Researcher: The target is the pyocin immunity protein from Vibrionaceae: MNYLDFIGCTYQDLVKNPKFAALITGNVPSTMDGYTEEFYIRTFDNGLEFQFDANSSVLKLIVATNPNFFMGDLKNISSKELVHQMMGKPVESMLEKKVPVLGVVGAWDKYKSVNGHAIQVLYEVGSAKVKSVFYR

The starting nanobody, numbered sequentially along its chain, is: EVQLVESGGGLVQPGGSLTLSCAASGSNFRIYAMAWYRQAPGKKRELVAGISSRGNPIYMDSVKGRFTISRDNAKNSVYLQMNSLRAEDTAVYYCAANRFDDTGTVYEYWGQGTLVTVSS

This is the structural model for those sequences.
Amino acid sequence: MNYLDFIGCTYQDLVKNPKFAALITGNVPSTMDGYTEEFYIRTFDNGLEFQFDANSSVLKLIVATNPNFFMGDLKNISSKELVHQMMGKPVESMLEKKVPVLGVVGAWDKYKSVNGHAIQVLYEVGSAKVKSVFYR
Amino acid sequence: EVQLVESGGGLVQPGGSLTLSCAASGSNFRIYAMAWYRQAPGKKRELVAGISSRGNPIYMDSVKGRFTISRDNAKNSVYLQMNSLRAEDTAVYYCAANRFDDTGTVYEYWGQGTLVTVSS
């Protein structure tokens, strides 16, 4: 299923879309303490999270944690080595970084859009395992 | 975005005390870790003390026992109590705010600095 086409749509339009409705399966929007600029719908079945702008209700970000639901060349890819093999050289990267007071931030790679969407791959702290893929 | 303004710097004799304040404005102060850094002339900026969003402090070894960092989320402020000041504490002191989001993006904001001079 190509859920990337949902990016840029409003929540109000998406809830009328049968494909989106099937993905969220009755899950409702939530907010997180201190993060007032967004709301999200998390699907536990598919390892997907849909993050919306609170003001416009536009879908801005999809977070994928299940490799089976990664899109395109990343489908079923869970290691940094394979990400680099399939996606090539990232346009921007960050190595795992110790940030004073905050602790350790995992490494990530950013890629230019393959299907009109920006892609970011975040890796687990202390390993080369893919933690999350972000689509914008 | 967070804007930070330091105050409380000045001239003090060795062995004296100062309290630095950092007032934050903008979004959600309580989710940021806060820190004080200092930079002496000709030296690189160094972490002095930090305090997590939950209030857990850390200190560099040279200030431990002499400096105390604290925060007041109701006033959107962080403080550095500096006691038993020494000449080597002379520096511009900067307040910083940090957090990261789920994507691993680090957000970092800095104040303009306040000068502390420890001299007879």

Modeller: All structures and binding outcomes here are computed predictions, and none has been measured.

Researcher: What does T103->F do in the binder's CDR3?

Modeller: The mutant is predicted to bind worse than the starting design, our baseline. T103 hydrogen-bonds through its backbone to target Q120 and rests against target F134. With phenylalanine there is no reliable pose, perhaps because the ring needs more room than this spot offers.

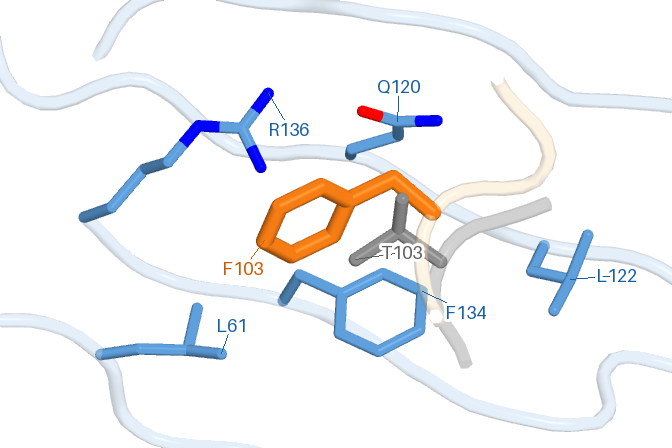
T103->F, with the old side chain gray, the new one orange, and target L61, Q120, L122, F134 and R136 blue. In every panel, a dashed line is a polar contact in that particular model; the discussion ignores those that don't recur across predictions.

Researcher: And G50->N, in CDR2?

Modeller: Predicted binding is far worse. G50 only grazes target V101, and the mutant cannot be placed with confidence. Glycine has no side chain, so there may be little space for one here.

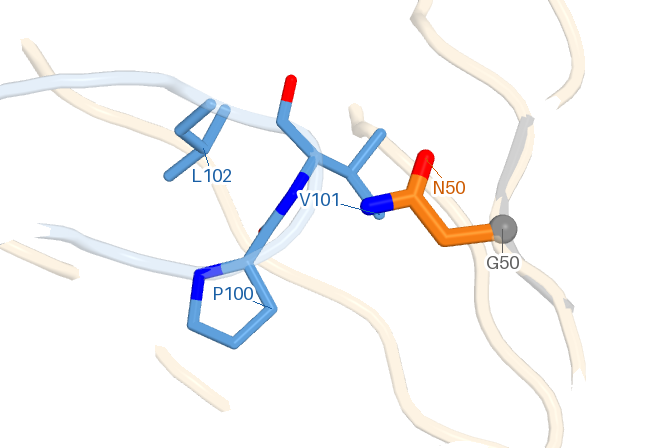
G50->N laid onto the baseline pose, beside target P100, V101 and L102.

Researcher: What about I58->R, also in CDR2?

Modeller: It is predicted to bind far worse. I58 makes a hydrophobic contact with target V101, while the mutant has no dependable pose. A long, charged arginine is probably a poor partner for that valine.

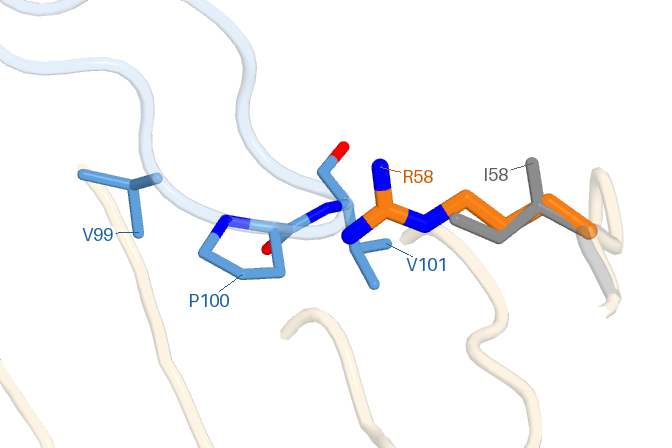
I58->R laid onto the baseline pose, near target V99, P100 and V101.

Researcher: How does I51->L fare in the same loop?

Modeller: Predicted binding is about the same. Either isomer just brushes target V101, so the branching seems unimportant. Elsewhere, binder D102 gains a hydrogen bond to target Q51, and binder N28 loses its bond to the backbone of target G34. The baseline keeps I51.

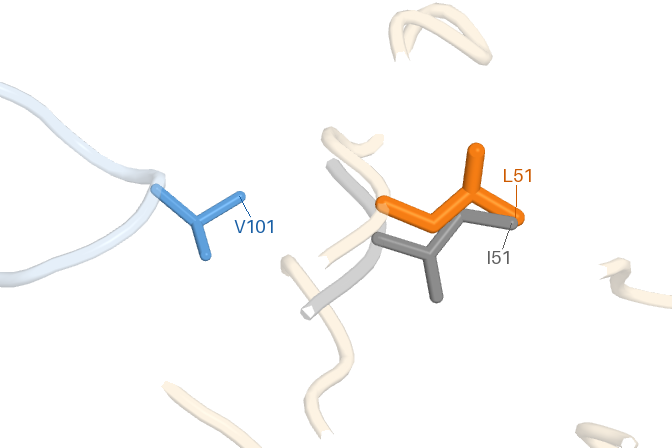
I51->L with target V101.

Researcher: And the same swap in CDR1, I31->L?

Modeller: It is predicted to bind about as well, and is not carried forward. Both side chains lie against target Y35, which apparently accepts either hydrophobic shape. Binder N98 picks up contact with target V99, while N28 loses its hydrogen bond to target G34.

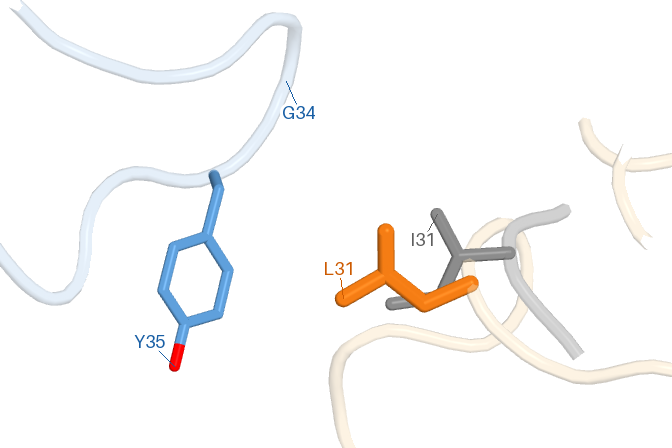
I31->L with target G34 and Y35.

Researcher: Back in CDR3, what happens with T103->R?

Modeller: This mutant is predicted to bind worse. It has no trustworthy pose to compare with threonine's contacts at target Q120 and F134. Arginine and phenylalanine differ in chemistry but are both large, which suggests size is the problem.

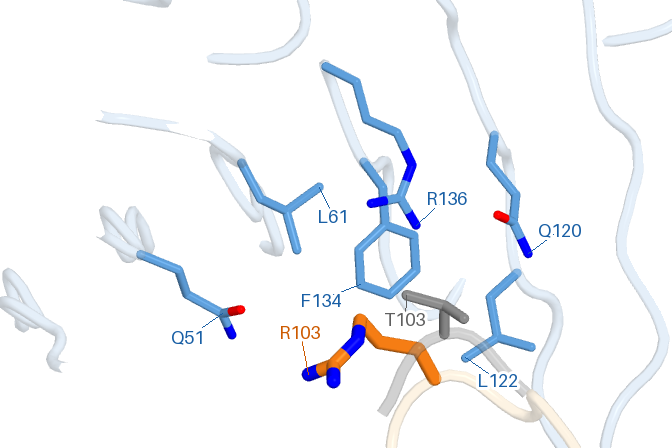
T103->R laid onto the baseline pose, near target Q51, L61, Q120 and F134.

Researcher: Suppose R30->Y in CDR1 comes with V106->W in CDR3.

Modeller: The pair is predicted to bind far worse, with no convincing pose. In the baseline, R30 skims target D33 and G34, and V106 sits against target V99. Tryptophan might crowd that contact, but this mutant cannot separate the replacements.

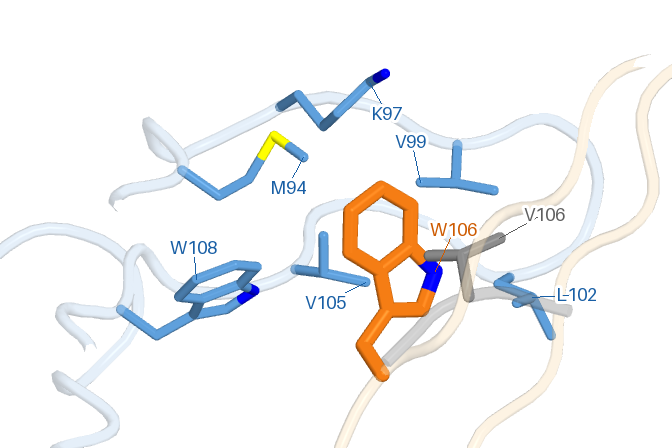
V106->W with target M94, V99, V105 and W108.

Researcher: What does N28->G do in CDR1?

Modeller: It leaves predicted binding essentially unchanged. Asparagine's hydrogen bond to the backbone of target G34 goes, and glycine makes no lasting contact, while binder D102 gains a hydrogen bond to target Q51. The N28 bond looks dispensable or easily offset. The baseline stays.

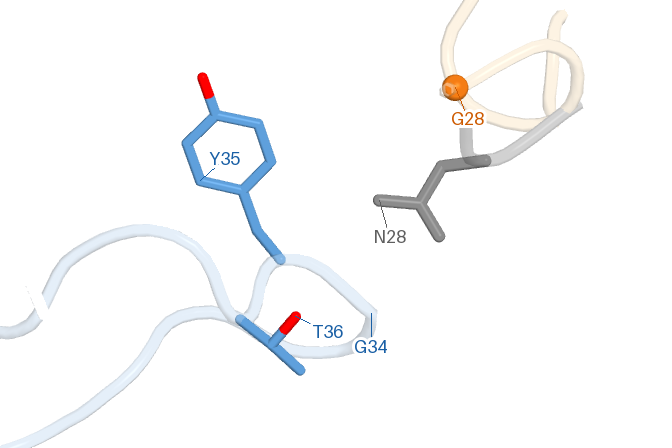
N28->G with target G34, Y35 and T36.

Researcher: How about S52->T in CDR2 with D102->L in CDR3?

Modeller: Together they are predicted to bind better, and both enter the baseline. Serine and threonine alike hardly reach target V101. Binder D102 sits near the similarly negative target E49, whereas leucine is uncharged and meets target F134. Trading repulsion for hydrophobic contact is a plausible explanation, though neither replacement is isolated.

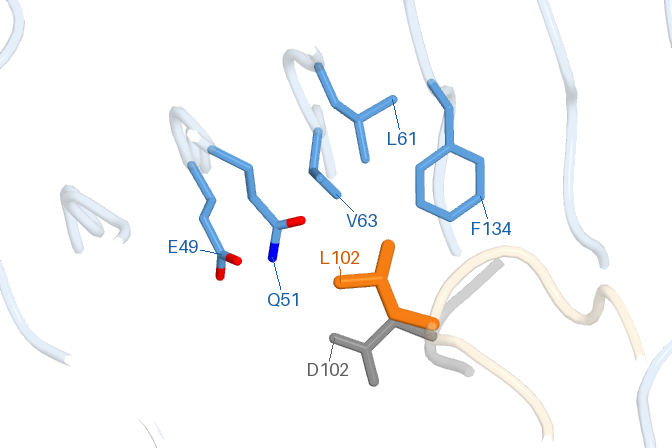
D102->L with target E49, Q51, L61, V63 and F134.

Researcher: On that baseline, what comes of F100->V in CDR3?

Modeller: The mutant is predicted to bind better and becomes the baseline. Valine keeps phenylalanine's contacts with target L102 and V105. Binder G104 also gains a backbone hydrogen bond to target W108, and binder V106 reaches target V105. The smaller side chain may let the loop settle closer.

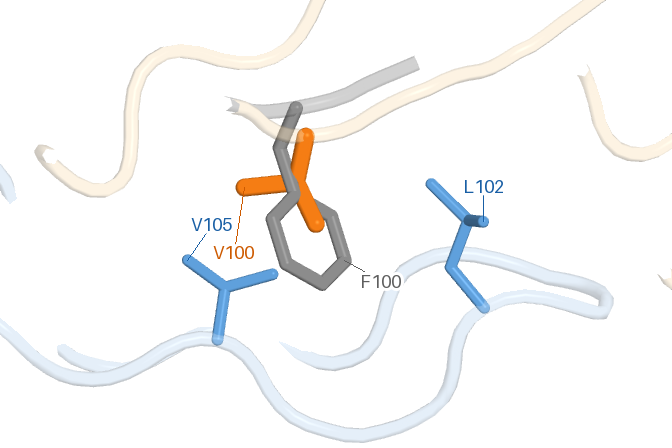
F100->V with target L102 and V105.

Researcher: And G50->L in CDR2?

Modeller: Far worse binding is predicted. Leucine presses on target V101, which glycine only grazes, but binder I58 loses its contact with that valine. Binder R30 also loses a salt bridge to target D33, and I31 its contact with target G34. The added bulk seems to displace the binder.

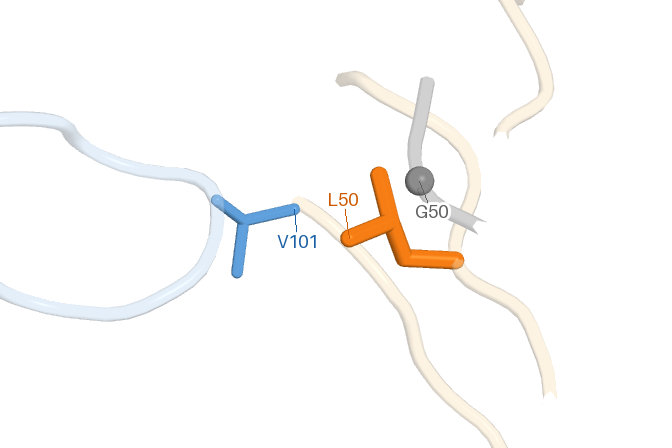
G50->L with target V101.

Researcher: What about N98->I in CDR3?

Modeller: It is predicted to bind better, so I98 joins the baseline. Both residues touch target L102, but a hydrocarbon side chain probably suits that leucine better than a polar amide does. Binder V100 gains contact with target V99 and N28 a hydrogen bond to target T36, although V106 leaves target V105.

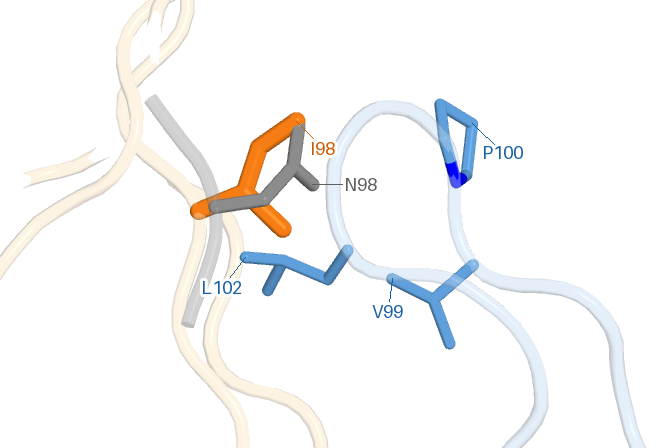
N98->I with target V99, P100 and L102.

Researcher: How does R30->S in CDR1 compare?

Modeller: Predicted binding hardly moves, and R30 stays. Arginine forms a salt bridge with target D33 and lies against target G34, while serine merely brushes G34. Binder N28 also loses its bond to target T36. These polar contacts seem to add little, perhaps because water competes for them.

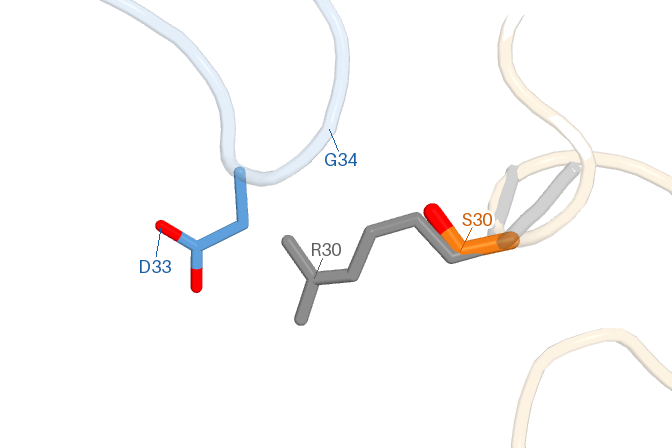
R30->S with target D33 and G34.

Researcher: What if the binder's CDR3 takes both I98->M and L102->W?

Modeller: That mutant is predicted to bind worse. Methionine keeps the contact with target L102 and adds V101. Tryptophan exchanges leucine's hydrophobic partners, target V63 and F134, for a more polar set: M32, Y40, E49 and Q51. Binder R30 also parts from target G34, and V100 from target V99. Leaving the hydrophobic patch may be costly, but either replacement could be responsible.

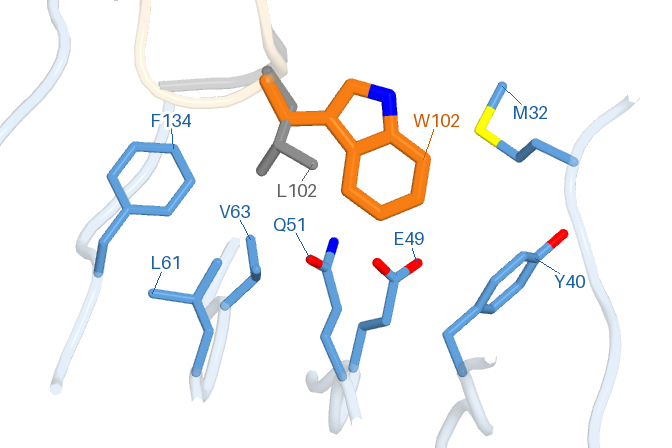
Binder L102->W with target M32, Y40, E49, Q51, V63 and F134.

Researcher: And I98->A with R99->D, in the same loop?

Modeller: The prediction is worse binding. Alanine scarcely reaches target V99 and L102, giving up isoleucine's packing against the latter. Binder position 99 only skims target Y35 and L102 with either charge. Binder N28, R30 and L102 lose contacts with target T36, G34 and V63, respectively. Lost packing could explain it, though the charge reversal may contribute.

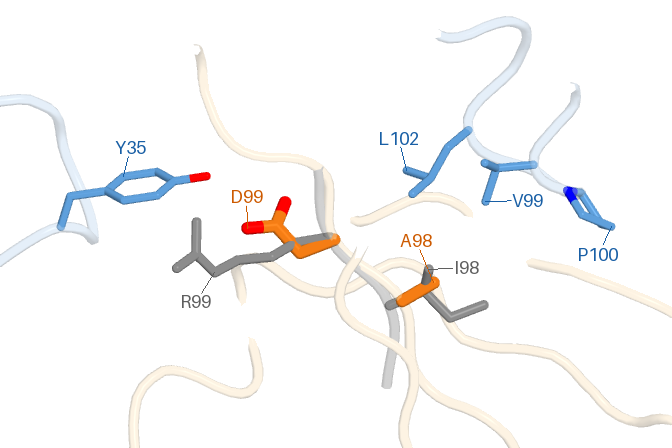
I98->A and R99->D with target Y35, V99, P100 and L102.

Researcher: What does G50->P do in CDR2?

Modeller: It is predicted to bind far worse. Proline makes fuller contact with target V101 than glycine does, but binder N28, R30 and V100 lose contacts with target T36, G34 and V99, respectively. With asparagine, leucine and proline all faring badly, the position probably needs glycine's small size or backbone freedom.

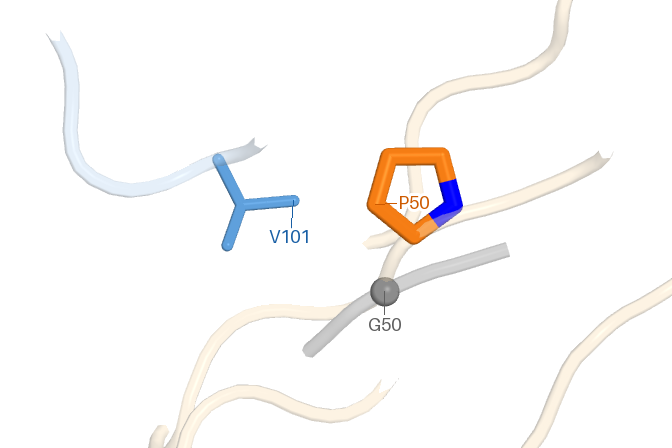
G50->P with target V101.

Researcher: How do R99->I and T103->W fare together in CDR3?

Modeller: Binding is predicted to be far worse, and the pose is uncertain. In the baseline, R99 has only glancing contact with target Y35 and L102, while T103 engages target Q120 and F134. Another bulky residue at 103 fits the earlier pattern, but an effect of R99->I cannot be excluded.

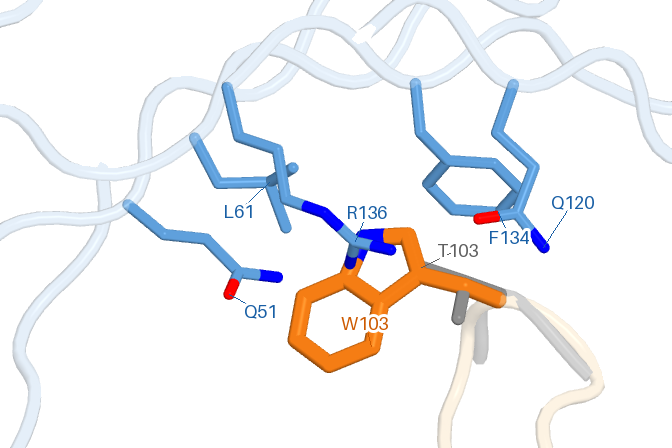
T103->W with target Q51, L61, Q120, F134 and R136.

Researcher: And R30->Y by itself, in CDR1?

Modeller: It is predicted to bind much like the baseline, which keeps R30. Tyrosine stays against target G34 and trades the salt bridge with target D33 for a hydrogen bond to G34's backbone. Binder N28 switches its hydrogen bond from target T36 to E37, and I31 loses contact with target G34. This tolerance points to V106->W as the trouble in the earlier pair, although the baseline differs.

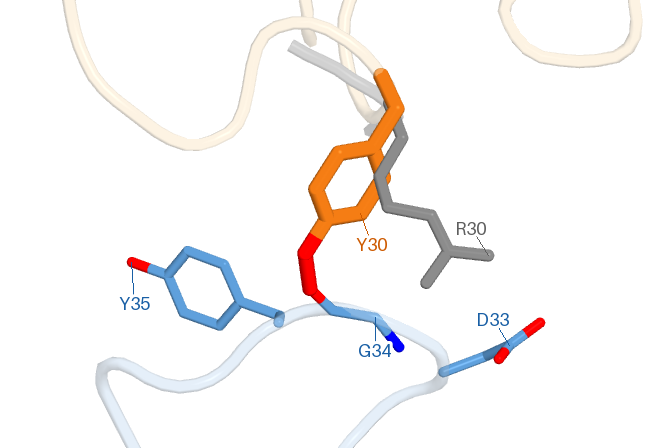
R30->Y with target D33, G34 and Y35.

Researcher: Which design ranks highest overall?

Modeller: The one carrying S52->T, N98->I, F100->V and D102->L. It is predicted to bind far better than the start, with a confidently modelled interface. Its sequence is: EVQLVESGGGLVQPGGSLTLSCAASGSNFRIYAMAWYRQAPGKKRELVAGITSRGNPIYMDSVKGRFTISRDNAKNSVYLQMNSLRAEDTAVYYCAAIRVDLTGTVYEYWGQGTLVTVSS

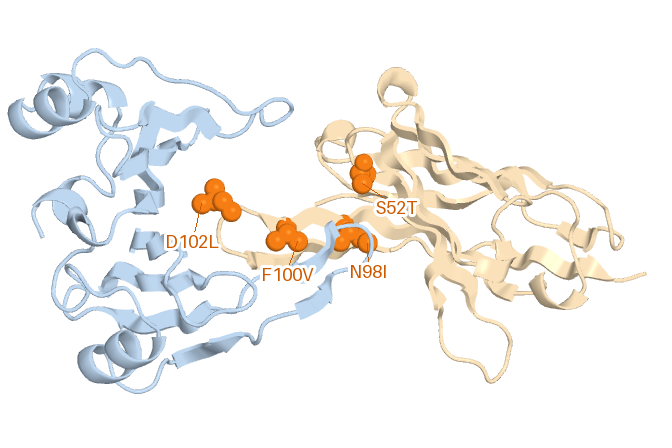
The final complex, with the target pale blue, the binder pale orange and side chains that differ from the start as orange spheres.

Researcher: So what does this target want from a binder?

Modeller: The predictions favor modestly sized hydrophobic side chains on two target patches. Binder A33, I58, I98, V100 and V106 cover the one formed by target V99, V101, L102 and V105. Binder L102 covers the other, target V63 and F134, with T103 also against F134. Backbone hydrogen bonds link binder T103 to target Q120 and binder G104 to target W108. CDR1 meets the target loop from D33 to T36 and is more forgiving: isoleucine or leucine serves at 31, and the polar contacts at 28 and 30 appear optional.

In the binder, the predictions argue against replacing G50, putting arginine at 58 or adding bulk at 103, and they prefer valine to phenylalanine at 100. Less certainly, since these come from paired replacements, they disfavor aspartate or tryptophan at 102, alanine or methionine at 98, and tryptophan at 106.